User: The target is a hemerythrin-like domain-containing protein: MTGLMQTNNIPQVAMAFMNDVHAEEAELVNRLNELIEQHKKDPSVEAEIDQAMMEWIEHTVAHFERENRLMQETGFPAYSIHAEEHDRALAALNLLHKNWREQRDIVVLAEYVQINWPQWFHDHISTMDTVTALFFQQSGLTV

The starting design is a 91-residue minibinder: DKAIEKLIELIKEFFEIYMKFQKKRSDGDKNEFEKDLEKVEKKVEDFLKEAKKYDPSDSPFIIFLFKILFKLMNYIKKRAKEEEEEEEEKQ

Co-folded model of the target and the binder:
Amino acid sequence: MTGLMQTNNIPQVAMAFMNDVHAEEAELVNRLNELIEQHKKDPSVEAEIDQAMMEWIEHTVAHFERENRLMQETGFPAYSIHAEEHDRALAALNLLHKNWREQRDIVVLAEYVQINWPQWFHDHISTMDTVTALFFQQSGLTV
Amino acid sequence: DKAIEKLIELIKEFFEIYMKFQKKRSDGDKNEFEKDLEKVEKKVEDFLKEAKKYDPSDSPFIIFLFKILFKLMNYIKKRAKEEEEEEEEKQ
């Protein structure tokens, strides 16, 4: 709860399907954060943390692939710069997961999930996704 | 943050100009496009003068929005120039 993204704090964009996916991701990350907090008392939740991270990555890959495809189909002029940000974000998430599997470093995981990711998520949505969703809407995109 | 809001509004104005350009049907539409583009470019210049009064270097999202804005502006201008050249070759 503290320091993470609640549904009413997620910036809203012009396309409902993006708002839905953002809310789904926030729920996945909130669940992961609950496990991170439980880990302080009971490290046996590490297998559940593994599973939660895999679910988060899988959701993120699907969401980015869909957005990238729609940007290409609609002719979004800033496709390459938005897609590069998706690549960087996914690379960071994959590196976090690799570090978790190899090091079980709960402090590094907690810092990313509780500080770095919520800040990036809010800022990415309020800038890149906001602009992209406006373009989708003006293009007449229906999904 | 007012700077982020202003940048998003400028980007939105460029998208609207671009979408109108994609639907153009006549030379009059090209003249309207060029006038619209000049107006938004002037707004960008005015915004840049105001932004220099502050130090935005600590805001990576402002830098990122500037990159998008300028990349979009350059893309639209390049596309318009390419279409003008193609029309001249047909005449």
């Amino acid at each position: 709860m503290t320091g993470l993204m609640q549904t009413n704090n997620i910036p809203q964009v012009a396309m409902a399907f993006m708002n839905d996916v953002h809310a789904e991701e926030a729920e996945l990350v909130n669940r992961l954060n609950e496990l991170i907090e439980q880990h302080k008392k009971d490290p046996s939740v590490e297998a559940e943390i593994d599973q939660a991270m895999m679910e988060w990555i899988e959701h993120t890959v699907a969401h980015f692939e869909r957005e990238n495809r729609l940007m290409q189909e609609t002719g979004f002029p800033a496709y390459s710069i938005h897609a590069e940000e998706h690549d960087r974000a996914l690379a960071a998430l994959n590196l976090l997961h690799k570090n978790w599997r190899e090091q079980r470093d709960i402090v590094v995981l907690a810092e990313y999930v509780q500080i770095n990711w919520p800040q990036w998520f809010h800022d990415h949505i309020s800038t890149m996704d906001t602009v992209t969703a406006l373009f989708f809407q003006q293009s007449g995109l229906t999904v | 943050d007012k700077a982020i809001e202003k940048l998003i509004e400028l980007i939105k104005e460029f998208f609207e100009i671009y979408m109108k350009f994609q639907k153009k049907r006549s030379d009059g539409d090209k003249n309207e496009f060029e006038k619209d583009l000049e107006k938004v470019e002037k707004k960008v210049e005015d915004f840049l003068k105001e932004a220099k009064k502050y130090d935005p270097s600590d805001s990576p999202f402002i830098i990122f929005l500037f990159k998008i804005l300028f990349k979009l502006m350059n893309y639209i201008k390049k596309r318009a120039k390419e279409e003008e050249e193609e029309e001249e070759e047909k005449q």

Where do they meet?

Expert: Binder helices 1 and 3 cover a largely nonpolar target patch, including Pro77, Ile81, Met128, Val131 and Phe135. Every structure and binding effect here is computed, not measured. Each round edits the template, the leading design at that point. Edited residues are the binder's, and the residues they touch are the target's.

User: What does Tyr18→Leu/Leu72→Phe do? Tyr18 rests on Phe135, and Leu72 on Pro77.

Expert: It ranks worse, with no reliable binding pose. Losing the ring at 18 or adding bulk at 72 could be responsible.

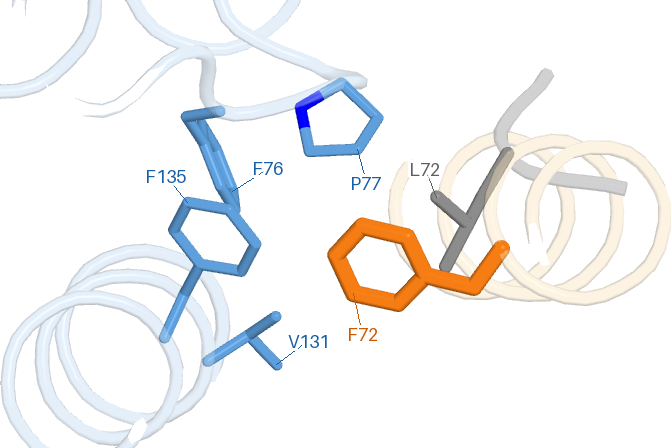
Leu72→Phe near target Pro77 and Phe135, with the old side chain gray, the new orange and target residues blue. Only one of the repeated predictions is pictured each time, with dashes for its possible hydrogen bonds; some don't hold up in repeat predictions, and the text doesn't count them.

User: And Phe15→Tyr/Leu72→Trp? Phe15 meets Phe76, Val131 and Phe135, while Leu72 meets Pro77.

Expert: This ranks lower, and its placement is uncertain. Both side chains grow, possibly crowding the interface.

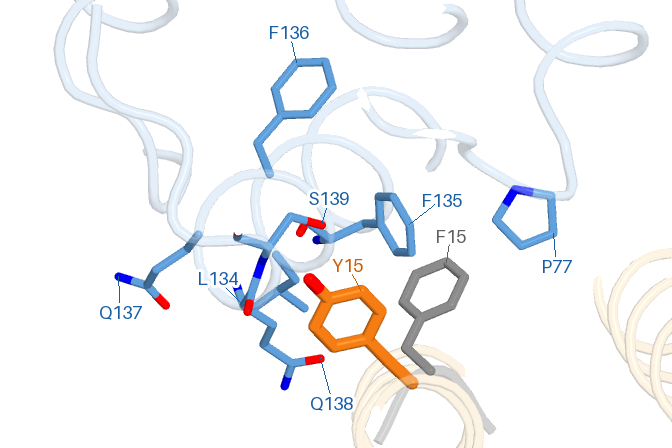
Phe15→Tyr, overlaid on the template's pose, near target Leu134 and Phe135.

User: Ile11 touches Val131. What about Ile11→Trp/Leu72→Phe, again changing Pro77's partner?

Expert: The pair is predicted to impair binding, and no dependable pose emerges. An aromatic at 72 is common to these setbacks, though never tested alone.

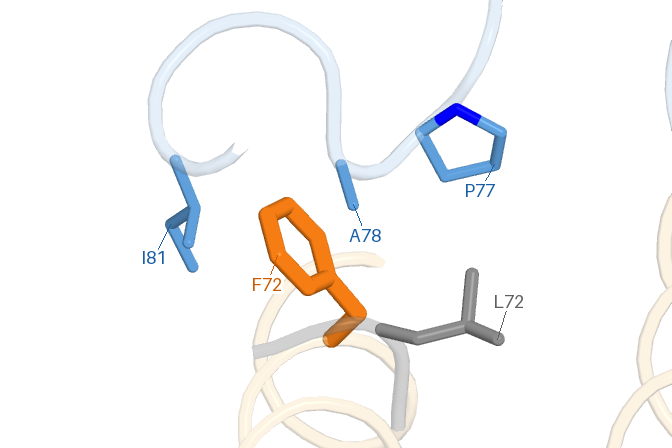
Leu72→Phe near target Pro77, Ala78 and Ile81.

User: Next is Phe15→Val/Met19→Gly/Ile63→Lys. Phe15 lies against Phe76, Val131 and Phe135, Met19 against Phe135 and Ser139, and Ile63 has no lasting contact.

Expert: It ranks better and becomes the template. Val15 meets Leu134 and Gln138, Gly19 grazes Gln138, and Lys63 stays off the target. Smaller side chains may let helix 1 settle more comfortably, but no edit is isolated.

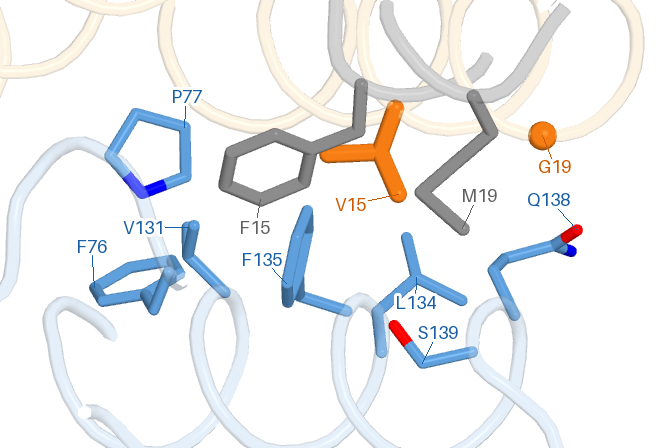
Phe15→Val/Met19→Gly near target Leu134, Phe135 and Gln138.

User: How about Ile11→Glu/Lys67→Ile? The originals touch Val131 and Ile81, respectively.

Expert: The design ranks lower. Both contacts persist, and helix 3 gains others, although binder Leu72 loses Pro77. A carboxylate against nonpolar Val131 is a plausible cost.

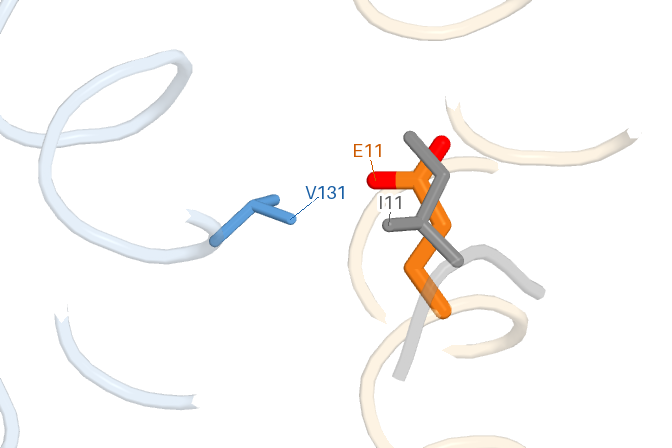
Ile11→Glu beside target Val131.

User: Phe61 covers Asp123, His124 and Thr127, and Tyr75 touches Pro77. What comes of Phe61→Asn/Tyr75→Phe?

Expert: The ranking hardly moves, so the template stays. Asn61 only brushes Asp123, while Phe75 keeps Pro77. Neither the ring at 61 nor the hydroxyl at 75 seems essential.

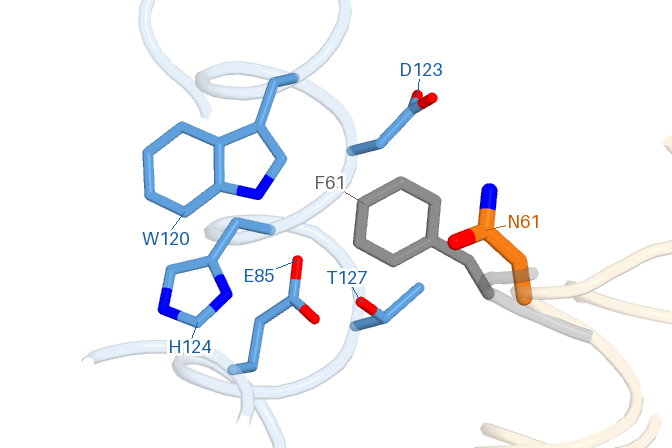
Phe61→Asn near target Asp123, His124 and Thr127.

User: And Phe61→Met/Leu72→Val, changing that same ring and the leucine on Pro77?

Expert: It ranks about level and is not kept. Met61 retains Thr127, and Val72 still reaches Pro77, suggesting that a smaller residue suffices there.

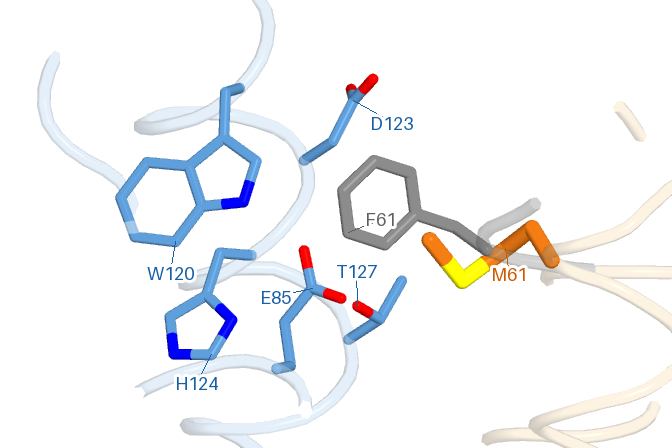
Phe61→Met near target Asp123, His124 and Thr127.

User: Phe64 sits on Ile81 and Met128, Ile68 on Ala78, and Leu72 on Pro77. What of Phe64→Met/Ile68→Val/Leu72→Ser?

Expert: This ranks far worse and yields no trustworthy pose. Shrinking all three together may strip too much nonpolar surface from helix 3.

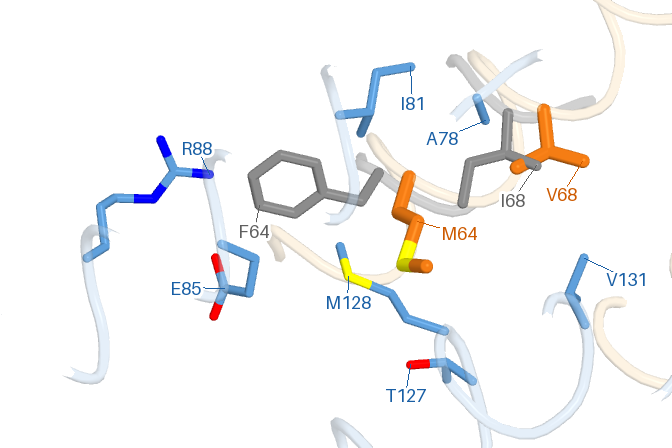
Phe64→Met/Ile68→Val, overlaid on the template's pose, near target Ala78, Ile81 and Met128.

User: What about Gln22→Arg/Phe64→Lys? Gln22 has no regular partner, and Phe64 contacts Ile81 and Met128.

Expert: The pair is predicted to improve binding and enters the template. Arg22 hydrogen-bonds to the backbone of Gln138 and Ser139. Lys64 keeps the ring's contacts and forms a salt bridge with Glu85, despite the target's positive Arg88 nearby. Lysine probably suits this spot because its chain covers nonpolar surface while its tip reaches the acid. Either edit could supply the gain.

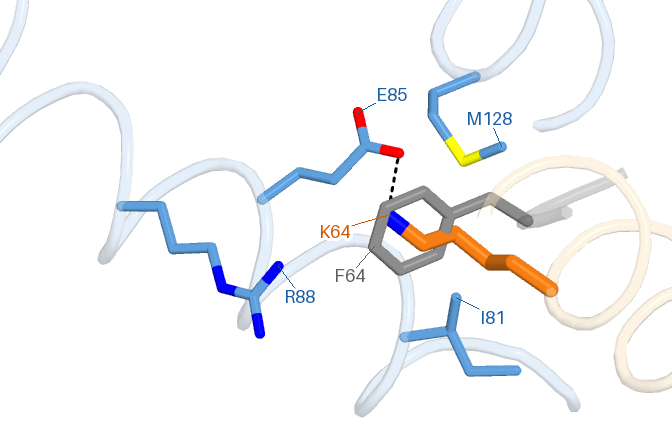
Phe64→Lys near target Ile81, Glu85, Arg88 and Met128.

User: Now Glu16→Lys/Tyr18→Met/Lys64→Glu. Glu16 skims Leu134 and Gln138, Tyr18 meets Phe135, and Lys64 pairs with Glu85.

Expert: The result ranks far lower, without a credible pose. Glu64 would face Glu85 with like charge, a likely penalty, though the other edits may contribute.

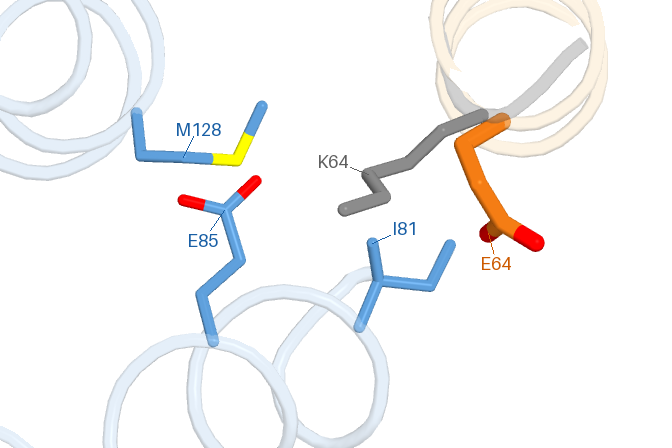
Lys64→Glu, overlaid on the template's pose, near target Ile81, Glu85 and Met128.

User: Lys12 touches Leu134, and Leu72 now touches Pro77 and Phe135. How does Lys12→Trp/Leu72→Met fare?

Expert: It ranks worse. Both replacements keep those partners, while binder Val15 loses Phe135. The bulkier residues might nudge helix 1, but the contacts explain little.

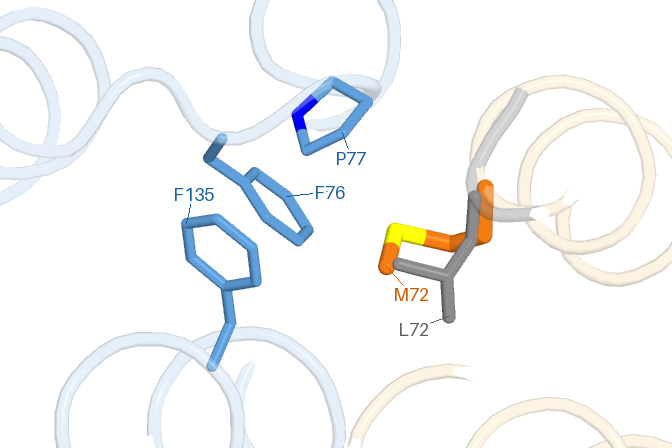
Leu72→Met near target Phe76, Pro77 and Phe135.

User: And Glu16→Met/Tyr18→Glu/Lys71→Asp? Glu16 brushes Leu134 and Gln138, Tyr18 rests on Phe135, and Lys71 spans Pro77, Ala78 and Ile81.

Expert: These are predicted to impair binding. Met16 makes fuller contact, but Glu18 and Asp71 scarcely reach the target, and binder Arg22 loses its backbone hydrogen bonds. Short acids seem poor covers for these nonpolar surfaces.

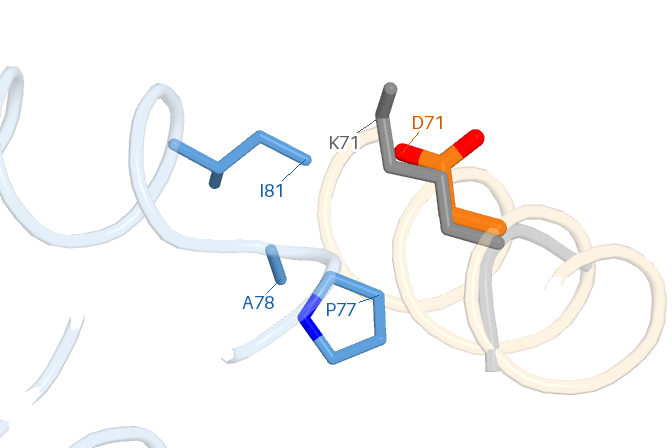
Lys71→Asp near target Pro77, Ala78 and Ile81.

User: What does Lys71→Met/Tyr75→Val do? Both originals touch Pro77, and Lys71 also meets Ala78 and Ile81.

Expert: It ranks below the template. Val75 keeps Pro77, but Met71 loses it, and binder Arg22's hydrogen bonds disappear. Losing either the charge at 71 or the ring at 75 may unsettle the interface.

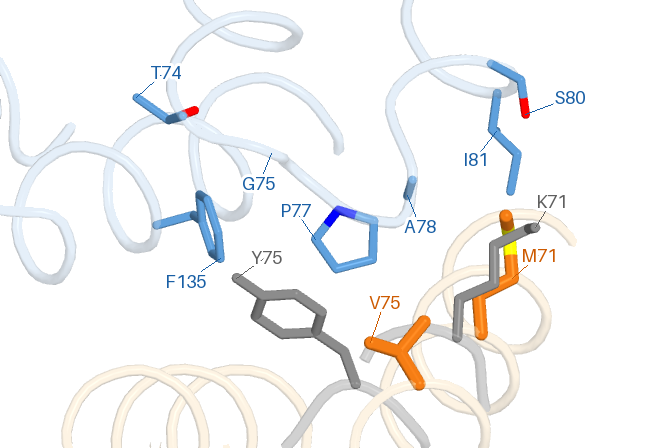
Lys71→Met/Tyr75→Val near target Pro77, Ala78, Ile81 and Phe135.

User: Then Lys71→Arg/Leu72→Thr? Lys71 lies across Pro77, Ala78 and Ile81, and Leu72 against Pro77 and Phe135.

Expert: This ranks higher, and both edits are carried forward. Arg71 holds Pro77 and Ile81 and hydrogen-bonds to Ser80. Thr72 only grazes Pro77, while binder Ile8 gains Val131. Arginine's polar reach plausibly helps, though the smaller neighbor may too.

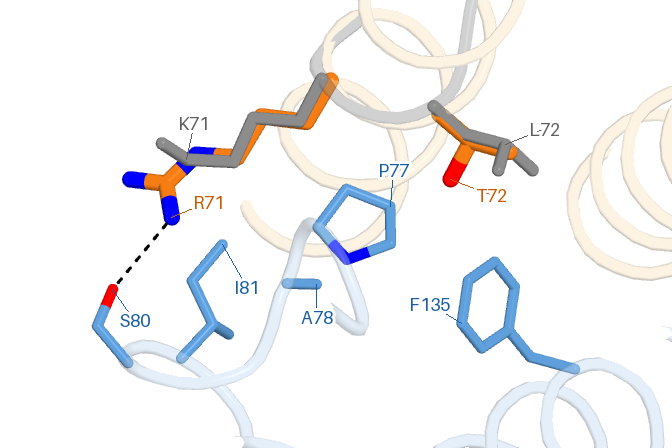
Lys71→Arg/Leu72→Thr near target Pro77, Ser80 and Ile81.

User: Consider Lys64→Val/Ile68→Met/Arg71→Leu. Lys64 pairs with Glu85, Ile68 touches Ala78, Ile81 and Met128, and Arg71 bonds to Ser80.

Expert: It ranks much worse. Val64 meets Ile81 and Met128, Met68 reaches Phe76, and Leu71 covers Ala78 and Ile81. The salt bridge and Ser80 bond are gone, as is binder Arg22's bond to Gln138. Nonpolar contact apparently cannot replace them.

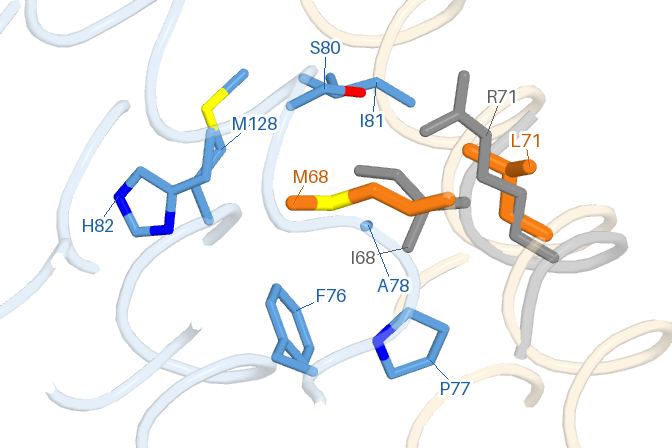
Ile68→Met/Arg71→Leu near target Phe76, Ala78, Ser80 and Ile81.

User: What about Ser26→Thr/Lys64→Phe? Ser26, in a loop, has no steady partner, while Lys64 touches Ile81 and pairs with Glu85.

Expert: The pair is predicted to impair binding greatly. Phe64 meets Ile81, His82 and Met128 but cannot form the salt bridge, and binder Ile68 loses Ile81 and Met128. Thr26 stays clear of the target, so position 64 is the likelier cause.

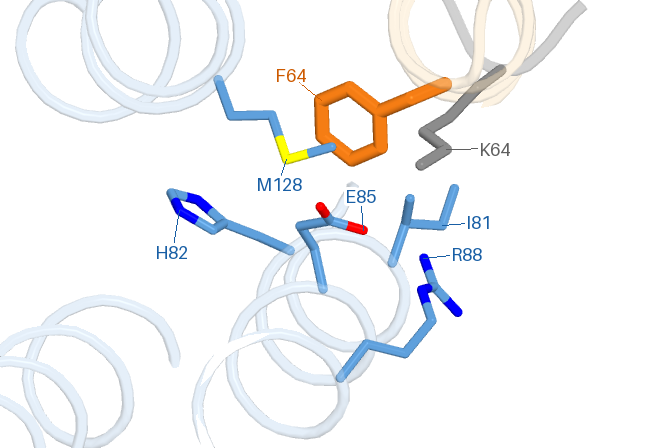
Lys64→Phe near target Ile81, His82, Glu85 and Met128.

User: And Lys12→Arg/Ser59→Met? Lys12 leans on Leu134, and loop residue Ser59 sits off the interface.

Expert: That ranks lower. Arg12 keeps Leu134, Met59 finds no partner, and helix 3 trades some contacts for others. No clear cause emerges.

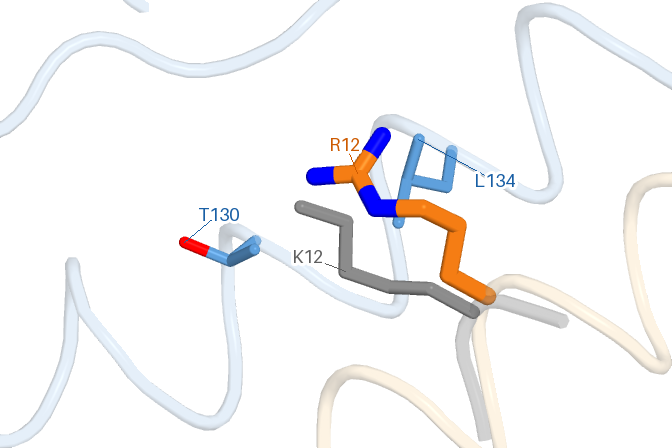
Lys12→Arg near target Thr130 and Leu134.

User: Which design comes out best overall?

Expert: The one carrying Phe15→Val/Met19→Gly/Gln22→Arg/Ile63→Lys/Phe64→Lys/Lys71→Arg/Leu72→Thr. It ranks far better than the start, with a confidently predicted interface.

Its sequence is: DKAIEKLIELIKEFVEIYGKFRKKRSDGDKNEFEKDLEKVEKKVEDFLKEAKKYDPSDSPFIKKLFKILFRTMNYIKKRAKEEEEEEEEKQ

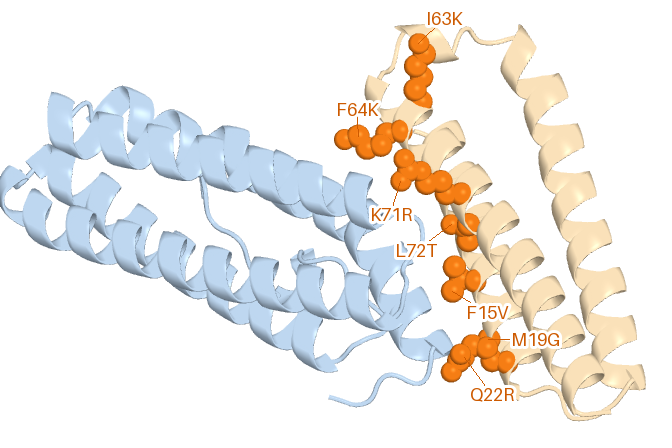
The final complex, with the target pale blue, the binder pale orange and changed side chains as orange spheres.

User: What does this target want from a binder?

Expert: The predictions favor a nonpolar center bordered by long, positive side chains. Binder Ile8, Ile11, Val15 and Ile68 cover target Val131, Leu134, Phe135 and Met128. Binder Lys12 leans on Leu134, and rings at 18 and 75 meet Phe135. At the border, binder Lys64 pairs with Glu85, Arg71 bonds to Ser80, and Arg22 reaches the backbone of Gln138 and Ser139. Small residues suit binder positions 15, 19 and 72, while 61 seems tolerant.

The predictions disfavor aromatics at 72, acids at 11, 18, 64 or 71, and swapping the positive residues at 64 and 71 for nonpolar ones. Since edits always come in combination, each single-position preference remains an inference.